Target, Cupin 2 conserved barrel domain-containing protein: MSLPSMQKANLDVIPLDTHGKISKQTAELHGVAVTKVTFNPGARWSTDLRDYAGTSSCELPHVALVLSGTLAVRMDDGSEERFSKNDIMMLPPGHDAWCEGDQPAVFVEFSRGGEYYDDQKR

Starting nanobody binder, numbered sequentially along the chain: EVQLQESGGGLVQAGGSLRLSCAASGSISSIKSAGWYRQAPGKQREVVAVILSDGSIEYVDSVKGRFTISRDNAKNTVYLQMNSLKPEDTAVYYCNVRREKGIVYEEWGKGTLVTVSS

Predicted complex (target, then binder):
């Protein structure tokens, strides 16, 4: 019943959760998960995270801001796009992604679980 | 690769002070940030204090005003001055560095035990 207070987190102080060449740092603020993701050169979701996720393609929707490097994304329908510094990406479920080039691809994603694509009204 | 060696832990009474040291060696030119984390028995490892790549410092709220992180770049050593220690500060304290040389990676020390008795 009280108004929510301000929350602050600094993702750079959160230990890396590393799977192969991909690392994540996650904070949760009032039900919004905010994750800094690093794809080191050579990183690919299907190589580095698929077994952990248990699906053939990434099923999580993403809204994210790219901080540096280049992330390439292929949707299950075959469409492709590349995202670089200051690009905002909206990625529906059903994709693969990889780091292009010799610089890590670093982005911050925001998620309320699957609710970004949920048609129900809150 | 970077090797980290912590020292300075021990047993201290509540209200006391300790100074932890973490000496880094190896490929140290790639280090971008360094900090201290702690893990109490049965709990997850948590941040204590970190010097970030831009030189700014973050502390967990429970240690602000009591703990001070600093570094000596000539000795490649990061310090944690812990004052006004409380029993809830009892934990294994770990040094952590993050580095970048074409990749983003972190290294952990083996830890040093701090026990604060009432």
């Amino acid at each position: 019943m009280s108004l929510p207070s301000m929350q602050k987190a600094n993702l750079d102080v959160i230990p890396l959760d590393t799977h192969g060449k991909i690392s994540k740092q996650t904070a949760e603020l009032h039900g919004v998960a905010v994750t800094k993701v690093t794809f080191n050169p050579g990183a690919r979701w299907s190589t580095d995270l698929r077994d952990y996720a248990g699906t053939s393609s990434c099923e999580l929707p993403h809204v994210a801001l790219v901080l540096s490097g280049t992330l390439a994304v292929r949707m299950d329908d075959g469409s492709e796009e590349r995202f670089s510094k200051n690009d905002i990406m909206m990625l529906p479920p059903g994709h693969d992604a990889w780091c292009e080039g010799d610089q890590p691809a670093v982005f911050v994603e925001f998620s309320r679980g699957g609710e970004y694509y949920d048609d129900q009204k809150r | 690769e970077v090797q980290l060696q912590e020292s300075g832990g021990g047993l201290v009474q509540a209200g006391g002070s300790l100074r932890l040291s973490c000496a880094a060696s190896g490929s140290i030119s790639s280090i971008k940030s360094a900090g201290w984390y702690r893990q109490a028995p049965g709990k997850q490892r948590e941040v204590v204090a970190v010097i970030l790549s831009d030189g700014s410092i973050e502390y967990v709220d429970s240690v602000k005003g009591r703990f001070t992180i600093s570094r000596d770049n000539a000795k490649n050593t990061v310090y944690l001055q812990m004052n006004s220690l409380k029993p809830e500060d009892t934990a294994v304290y770990y040094c952590n560095v993050r580095r970048e040389k074409g990749i983003v990676y972190e290294e952990w020390g083996k830890g040093t035990l701090v026990t604060v008795s009432s």

The structures and binding effects described here may be plausible, but all are computed rather than measured.

## Mutant 1

What happens on mutating the binder's Val104 to Ser, in CDR3? The mutation is predicted to destabilize the complex. Valine packs against target Thr38 and Pro104 while its backbone hydrogen-bonds to target Asn40. With serine, no reliable binding arrangement emerges, perhaps because a small polar side chain cannot replace that packing. The starting design stays.

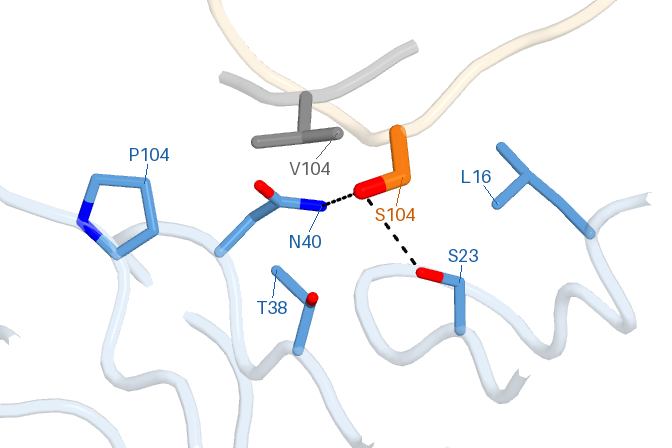
Val104 to Ser near target Thr38, Asn40 and Pro104, with the old side chain gray, the new one orange and target residues blue. Throughout, dashed lines are the polar contacts of just the one model drawn; the text follows the consensus of the predictions, so the two can differ.

## Mutant 2

How does the binder respond to Glu100 to Leu and Gly102 to Ser, both in CDR3? The pair is predicted to destabilize the complex strongly. Glu100 only grazes target Pro104, and Gly102 lies lightly against target Pro41, Asp102 and Pro104. The mutant cannot be placed with confidence, which these faint contacts do not explain. The loop may depend on glycine's flexibility, but either mutation could be responsible. Both are dropped.

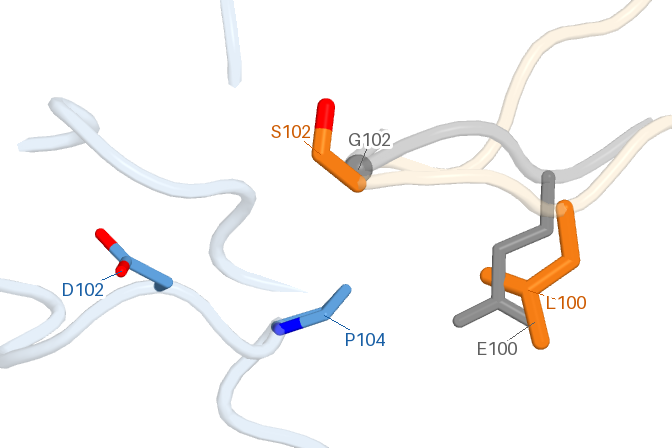
Glu100 to Leu and Gly102 to Ser beside target Asp102 and Pro104.

## Mutant 3

What does Tyr105 to Thr do in the binder's CDR3? It is predicted to stabilize the complex. Both side chains merely brush target Leu16, but binder Arg98 now packs against that leucine. The smaller, beta-branched threonine may help indirectly, by letting the loop settle against the target. Thr105 is carried forward in the best design so far.

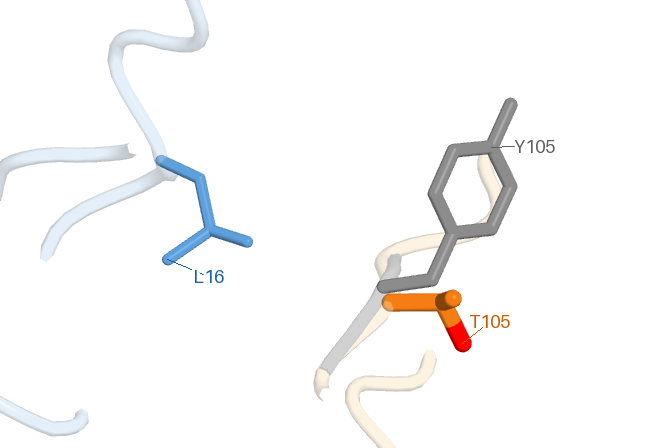
Tyr105 to Thr next to target Leu16.

## Mutant 4

What follows from binder Val50 to Met in CDR2, together with Val104 to His in CDR3? Strong destabilization of the complex is predicted. Val50 normally rests on target Val13, and Val104 on target Thr38 and Pro104, whereas the mutant has no dependable placement. A longer methionine or a polar ring may fit poorly where a compact valine sits, though their effects cannot be separated. Both valines stay.

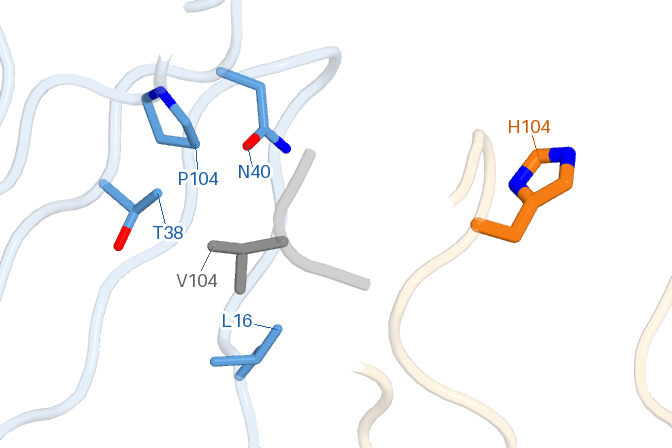
Val104 to His near target Thr38, Asn40 and Pro104, with the mutant superimposed on the earlier design's pose.

## Mutant 5

How do binder Glu100 to Ser and Glu106 to Met, both in CDR3, fare? Together they are predicted to destabilize the complex. Ser100 gives up a faint contact with target Pro104. Met106 packs against target Pro15 and Leu16 but cannot make glutamate's hydrogen bond to the Leu16 backbone. Binder Arg98 gains packing and a salt bridge with target Asp12, while losing its bond to that residue's backbone and its packing on Leu16. The backbone bonds may be worth more than their replacements. Neither mutation is kept.

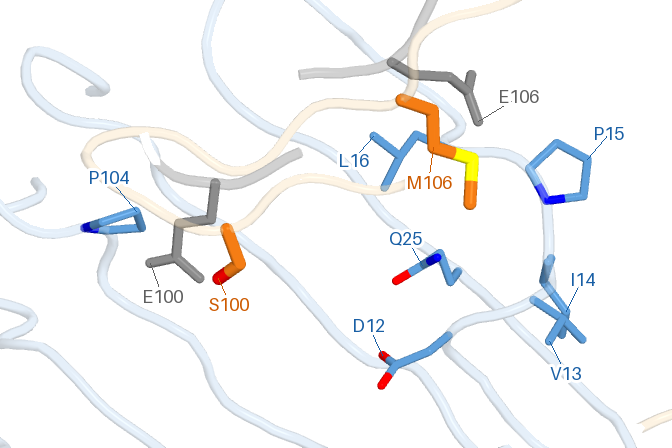
Glu100 to Ser and Glu106 to Met, with target Asp12, Pro15, Leu16 and Pro104.

## Mutant 6

What if the binder's CDR2 takes Val50 to Thr and Leu52 to Ala? This is predicted to destabilize the complex greatly. The original residues cover target Val13 and Asp12, respectively, and the mutant finds no convincing position. Threonine puts a hydroxyl into a nonpolar contact and alanine removes most of leucine's reach, so either could weaken the patch. The pair is set aside.

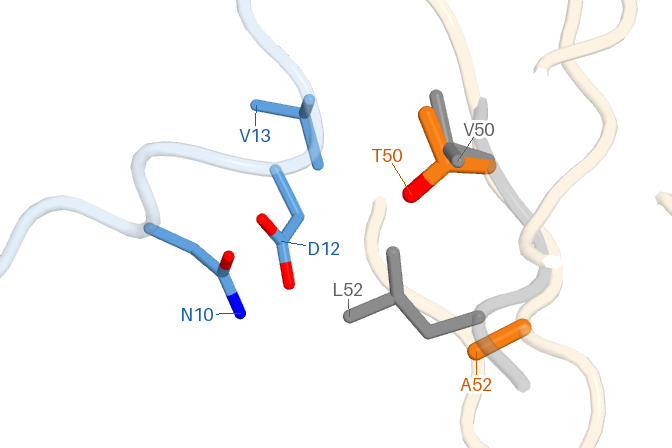
Val50 to Thr and Leu52 to Ala, overlaid on the earlier design's pose, near target Asn10, Asp12 and Val13.

## Mutant 7

What is the effect of binder Lys101 to Asp and Ile103 to Thr in CDR3? The prediction is that they stabilize the complex. Position 101 has no lasting target contact before or after, and Thr103 packs against target Asn40 and Pro41 as isoleucine does. The contacts therefore leave the gain unexplained, although the loop's altered charge or polarity could matter. Both mutations join Thr105 in the best design so far.

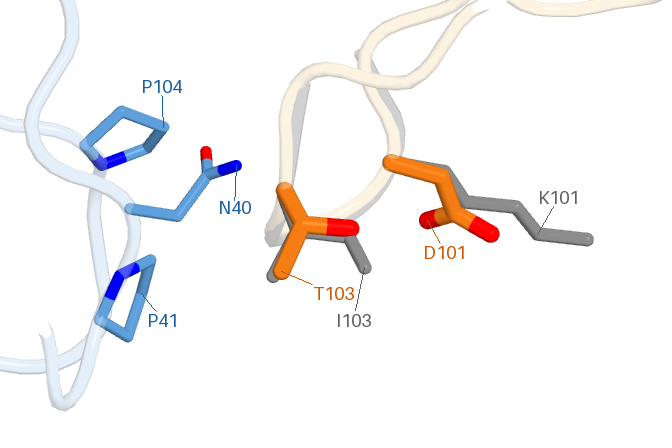
Lys101 to Asp and Ile103 to Thr, with target Asn40, Pro41 and Pro104.

## Mutant 8

What comes of Lys32 to Tyr and Ser33 to Val in the binder's CDR1? These mutations are predicted to stabilize the complex. Tyr32 makes no steady contact, but the swap removes a positive charge near target Lys36, probably easing repulsion. Val33 packs against target Asp12, which serine hardly reaches. Binder Ser53 gains backbone and side-chain hydrogen bonds to Asp12, and binder Leu52 gains packing on target Asn10, although binder Tyr37 stops packing on target Val13. Neither mutation can take sole credit, and both are carried forward.

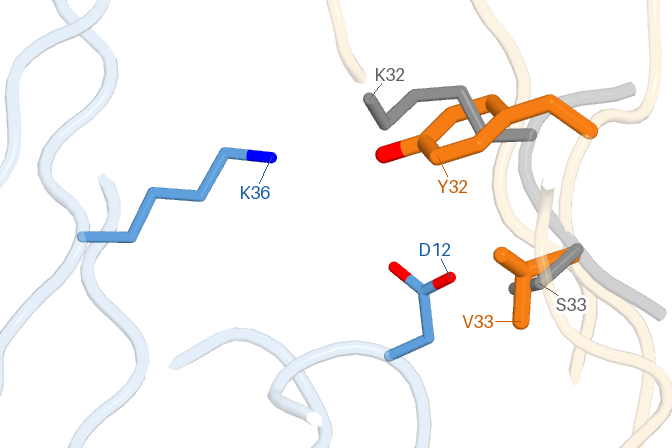
Lys32 to Tyr and Ser33 to Val near target Asp12 and Lys36.

## Mutant 9

How does binder Val104 to Ser behave alongside Thr105 to Ala in CDR3? The combination is predicted to destabilize the complex severely. Ser104 loses valine's packing on target Thr38 and Pro104 and the backbone bond to target Asn40, which it now only skims. Ala105 leaves target Leu16, and binder Ser53 loses its bonds to target Asp12. Serine is already unfavorable alone in mutant 1, so lost valine packing probably contributes. Both mutations are discarded.

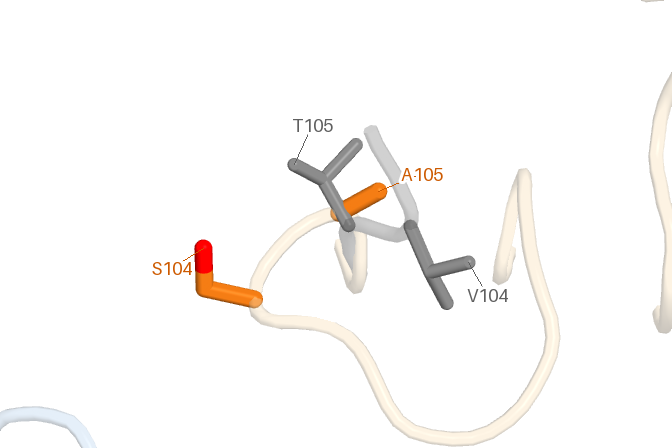
Val104 to Ser and Thr105 to Ala, with the old binder superimposed on the new pose.

## Mutant 10

What does the binder's CDR2 make of Leu52 to Trp? The mutation is predicted to destabilize the complex. Tryptophan keeps leucine's packing on target Asn10 and Asp12, reaches Val13 and hydrogen-bonds to Asp12, which binder Tyr32 now also engages. However, binder Val33 and Ser53 lose their hold on that aspartate. The large ring seems to displace a more favorable arrangement despite adding contacts of its own. Leu52 stays.

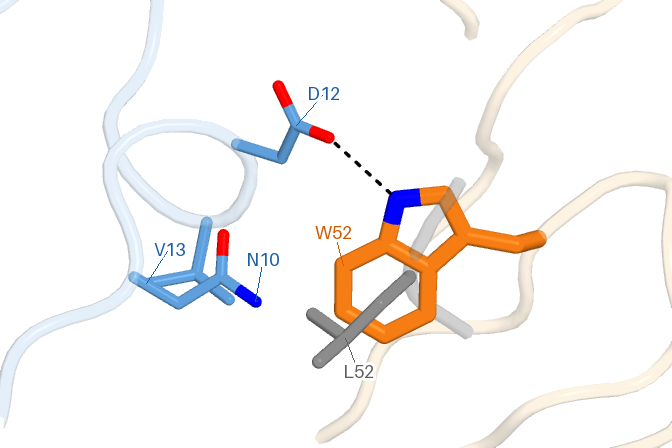
Leu52 to Trp against target Asn10, Asp12 and Val13.

## Mutant 11

Where do binder Thr103 to Ile and Glu106 to Asp, in CDR3, lead? They are predicted to leave the stability of the complex about unchanged. Either residue at 103 packs against target Asn40. The shorter Asp106 stops packing on target Pro15 but retains both packing and the backbone hydrogen bond at target Leu16, which may be why it is tolerated. Binder Val33 and Ser53 lose contacts with target Asp12, at no evident net cost. The best design so far stands.

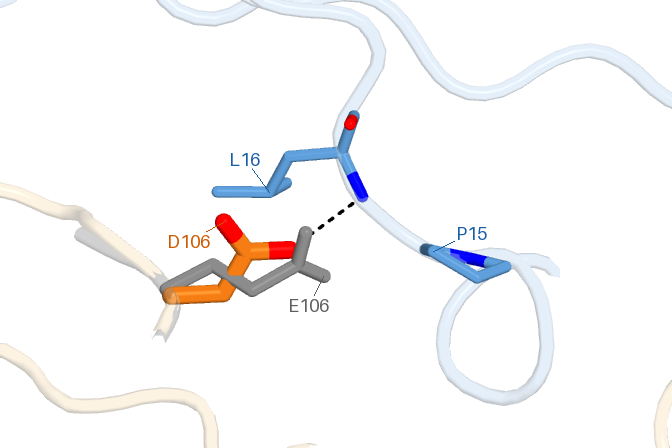
Glu106 to Asp beside target Pro15 and Leu16.

## Mutant 12

What happens with binder Ser53 to Tyr in CDR2 and Gly102 to Asp in CDR3? A large destabilization of the complex is predicted. Neither new residue holds a target contact, so serine's hydrogen bonds to target Asp12 disappear. Binder Val33 also comes off Asp12, and binder Val104 off target Pro104, despite a new salt bridge from binder Glu58 to target Lys8. Tyrosine may be too bulky, and the new aspartate may be repelled by the target's own Asp102. Neither is retained.

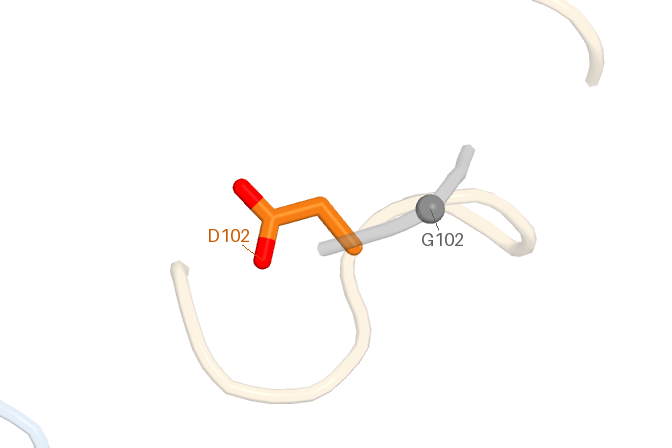
Gly102 to Asp, with the old binder overlaid on the new pose.

## Mutant 13

How does Arg98 to Trp in the binder's CDR3 turn out? It is predicted to destabilize the complex sharply. Arginine hydrogen-bonds to the backbone of target Asp12 and Ile14 and lies against Leu16, while the mutant yields no trustworthy bound structure. A rigid indole probably cannot reproduce arginine's reach and multiple hydrogen-bond donors. Arg98 remains.

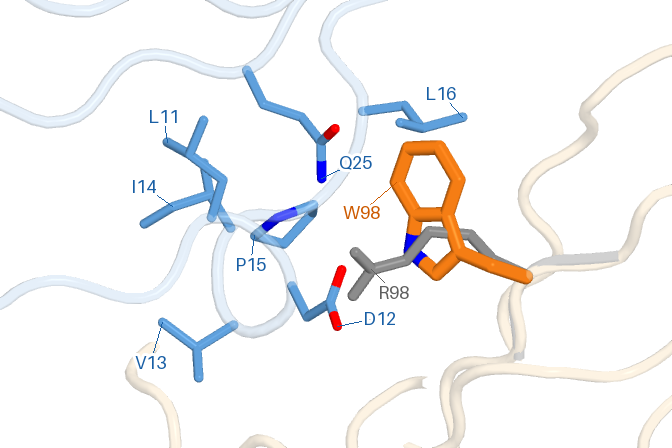
Arg98 to Trp, placed on the earlier design's pose, near target Asp12, Ile14 and Leu16.

## Mutant 14

What about binder Gly102 to Phe and Thr105 to Arg, both in CDR3? This pair is predicted to destabilize the complex. Despite their size, Phe102 still only grazes target Pro41, Asp102 and Pro104, and Arg105 only brushes target Leu16. Binder Glu58 gains a salt bridge to target Lys8, but binder Ser53 loses its bonds to target Asp12. The added bulk may shift the binder without supplying useful packing. Both mutations are left behind.

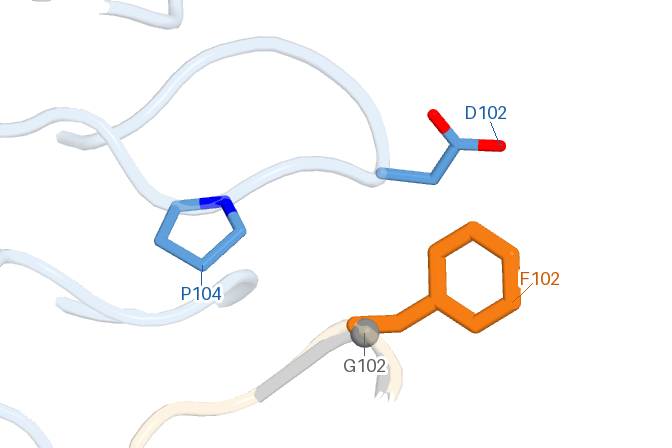
Gly102 to Phe near target Asp102 and Pro104.

## Mutant 15

What do Glu100 to Gln and Thr103 to Asp bring to the binder's CDR3? They are predicted neither to stabilize nor to destabilize the complex appreciably. Position 100 remains at the edge of target Pro104, and position 103 still packs against target Asn40. Preserved contacts and an unchanged net charge may account for the similar result. The best design so far keeps Glu100 and Thr103.

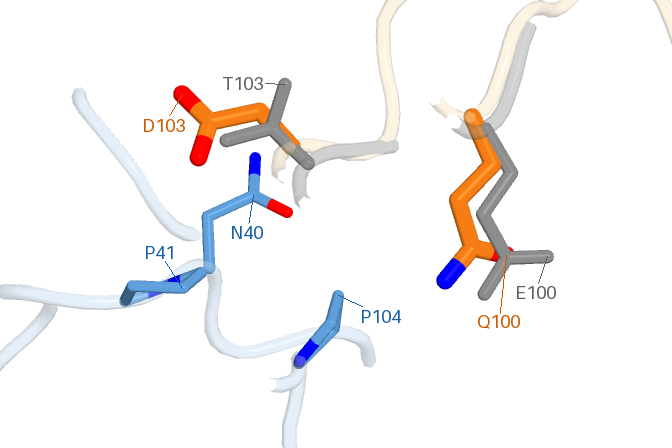
Glu100 to Gln and Thr103 to Asp, with target Asn40, Pro41 and Pro104.

## Mutant 16

What results from Val50 to Pro in the binder's CDR2? Proline is predicted to destabilize the complex. Like valine, it packs against target Val13, but binder Glu58 trades its own Val13 packing for a salt bridge with target Lys8. Proline restricts the backbone and lacks an amide hydrogen, so it may distort the strand supporting this patch. Val50 is kept.

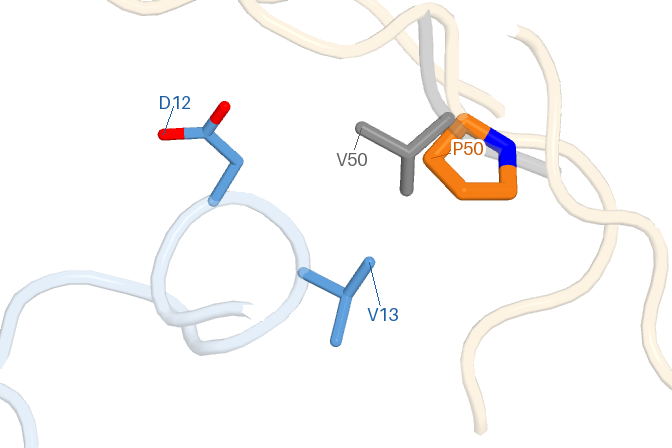
Val50 to Pro beside target Asp12 and Val13.

## The resulting design

The best design overall is mutant 8, which carries Lys32 to Tyr, Ser33 to Val, Lys101 to Asp, Ile103 to Thr and Tyr105 to Thr. Together these are predicted to stabilize the complex greatly relative to the start, and the interface is modelled with confidence.

Final sequence: EVQLQESGGGLVQAGGSLRLSCAASGSISSIYVAGWYRQAPGKQREVVAVILSDGSIEYVDSVKGRFTISRDNAKNTVYLQMNSLKPEDTAVYYCNVRREDGTVTEEWGKGTLVTVSS

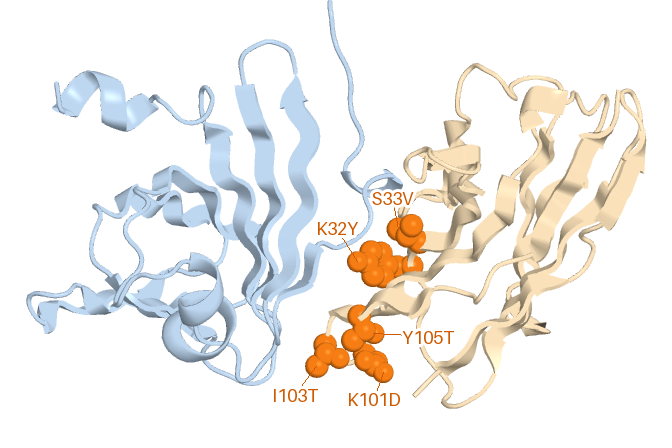
The whole final complex, with the target pale blue, the binder pale orange and the side chains that differ from the start as orange spheres.

## What the predictions favor

The predictions favor a binder that grips the target stretch from Asn10 to Leu16 through both backbone hydrogen bonds and packing. Binder Arg98 donates bonds to that backbone, an acidic side chain at 106 accepts one, and framework Tyr37 adds another. Binder Tyr37 and Trp108 lie against target Pro15, and a compact, nonpolar Val50 covers target Val13. Around target Asp12, the preferred binder set is the aliphatic Val33 and Leu52 with the small, hydrogen-bonding Ser53.

At the neighboring patch of target Thr38, Asn40 and Pro104, the predictions favor valine at binder position 104, with threonine at 105 and probably glycine at 102. Binder position 103 appears more tolerant, packing on Asn40 as isoleucine, threonine or aspartate.

In the binder, single mutations argue against tryptophan at 52 or 98, proline at 50 and serine at 104. Paired mutations suggest, less directly, avoiding bulk at 53 or 102, a side chain at 106 that cannot bond to the target backbone, and a positive charge at 32 near target Lys36.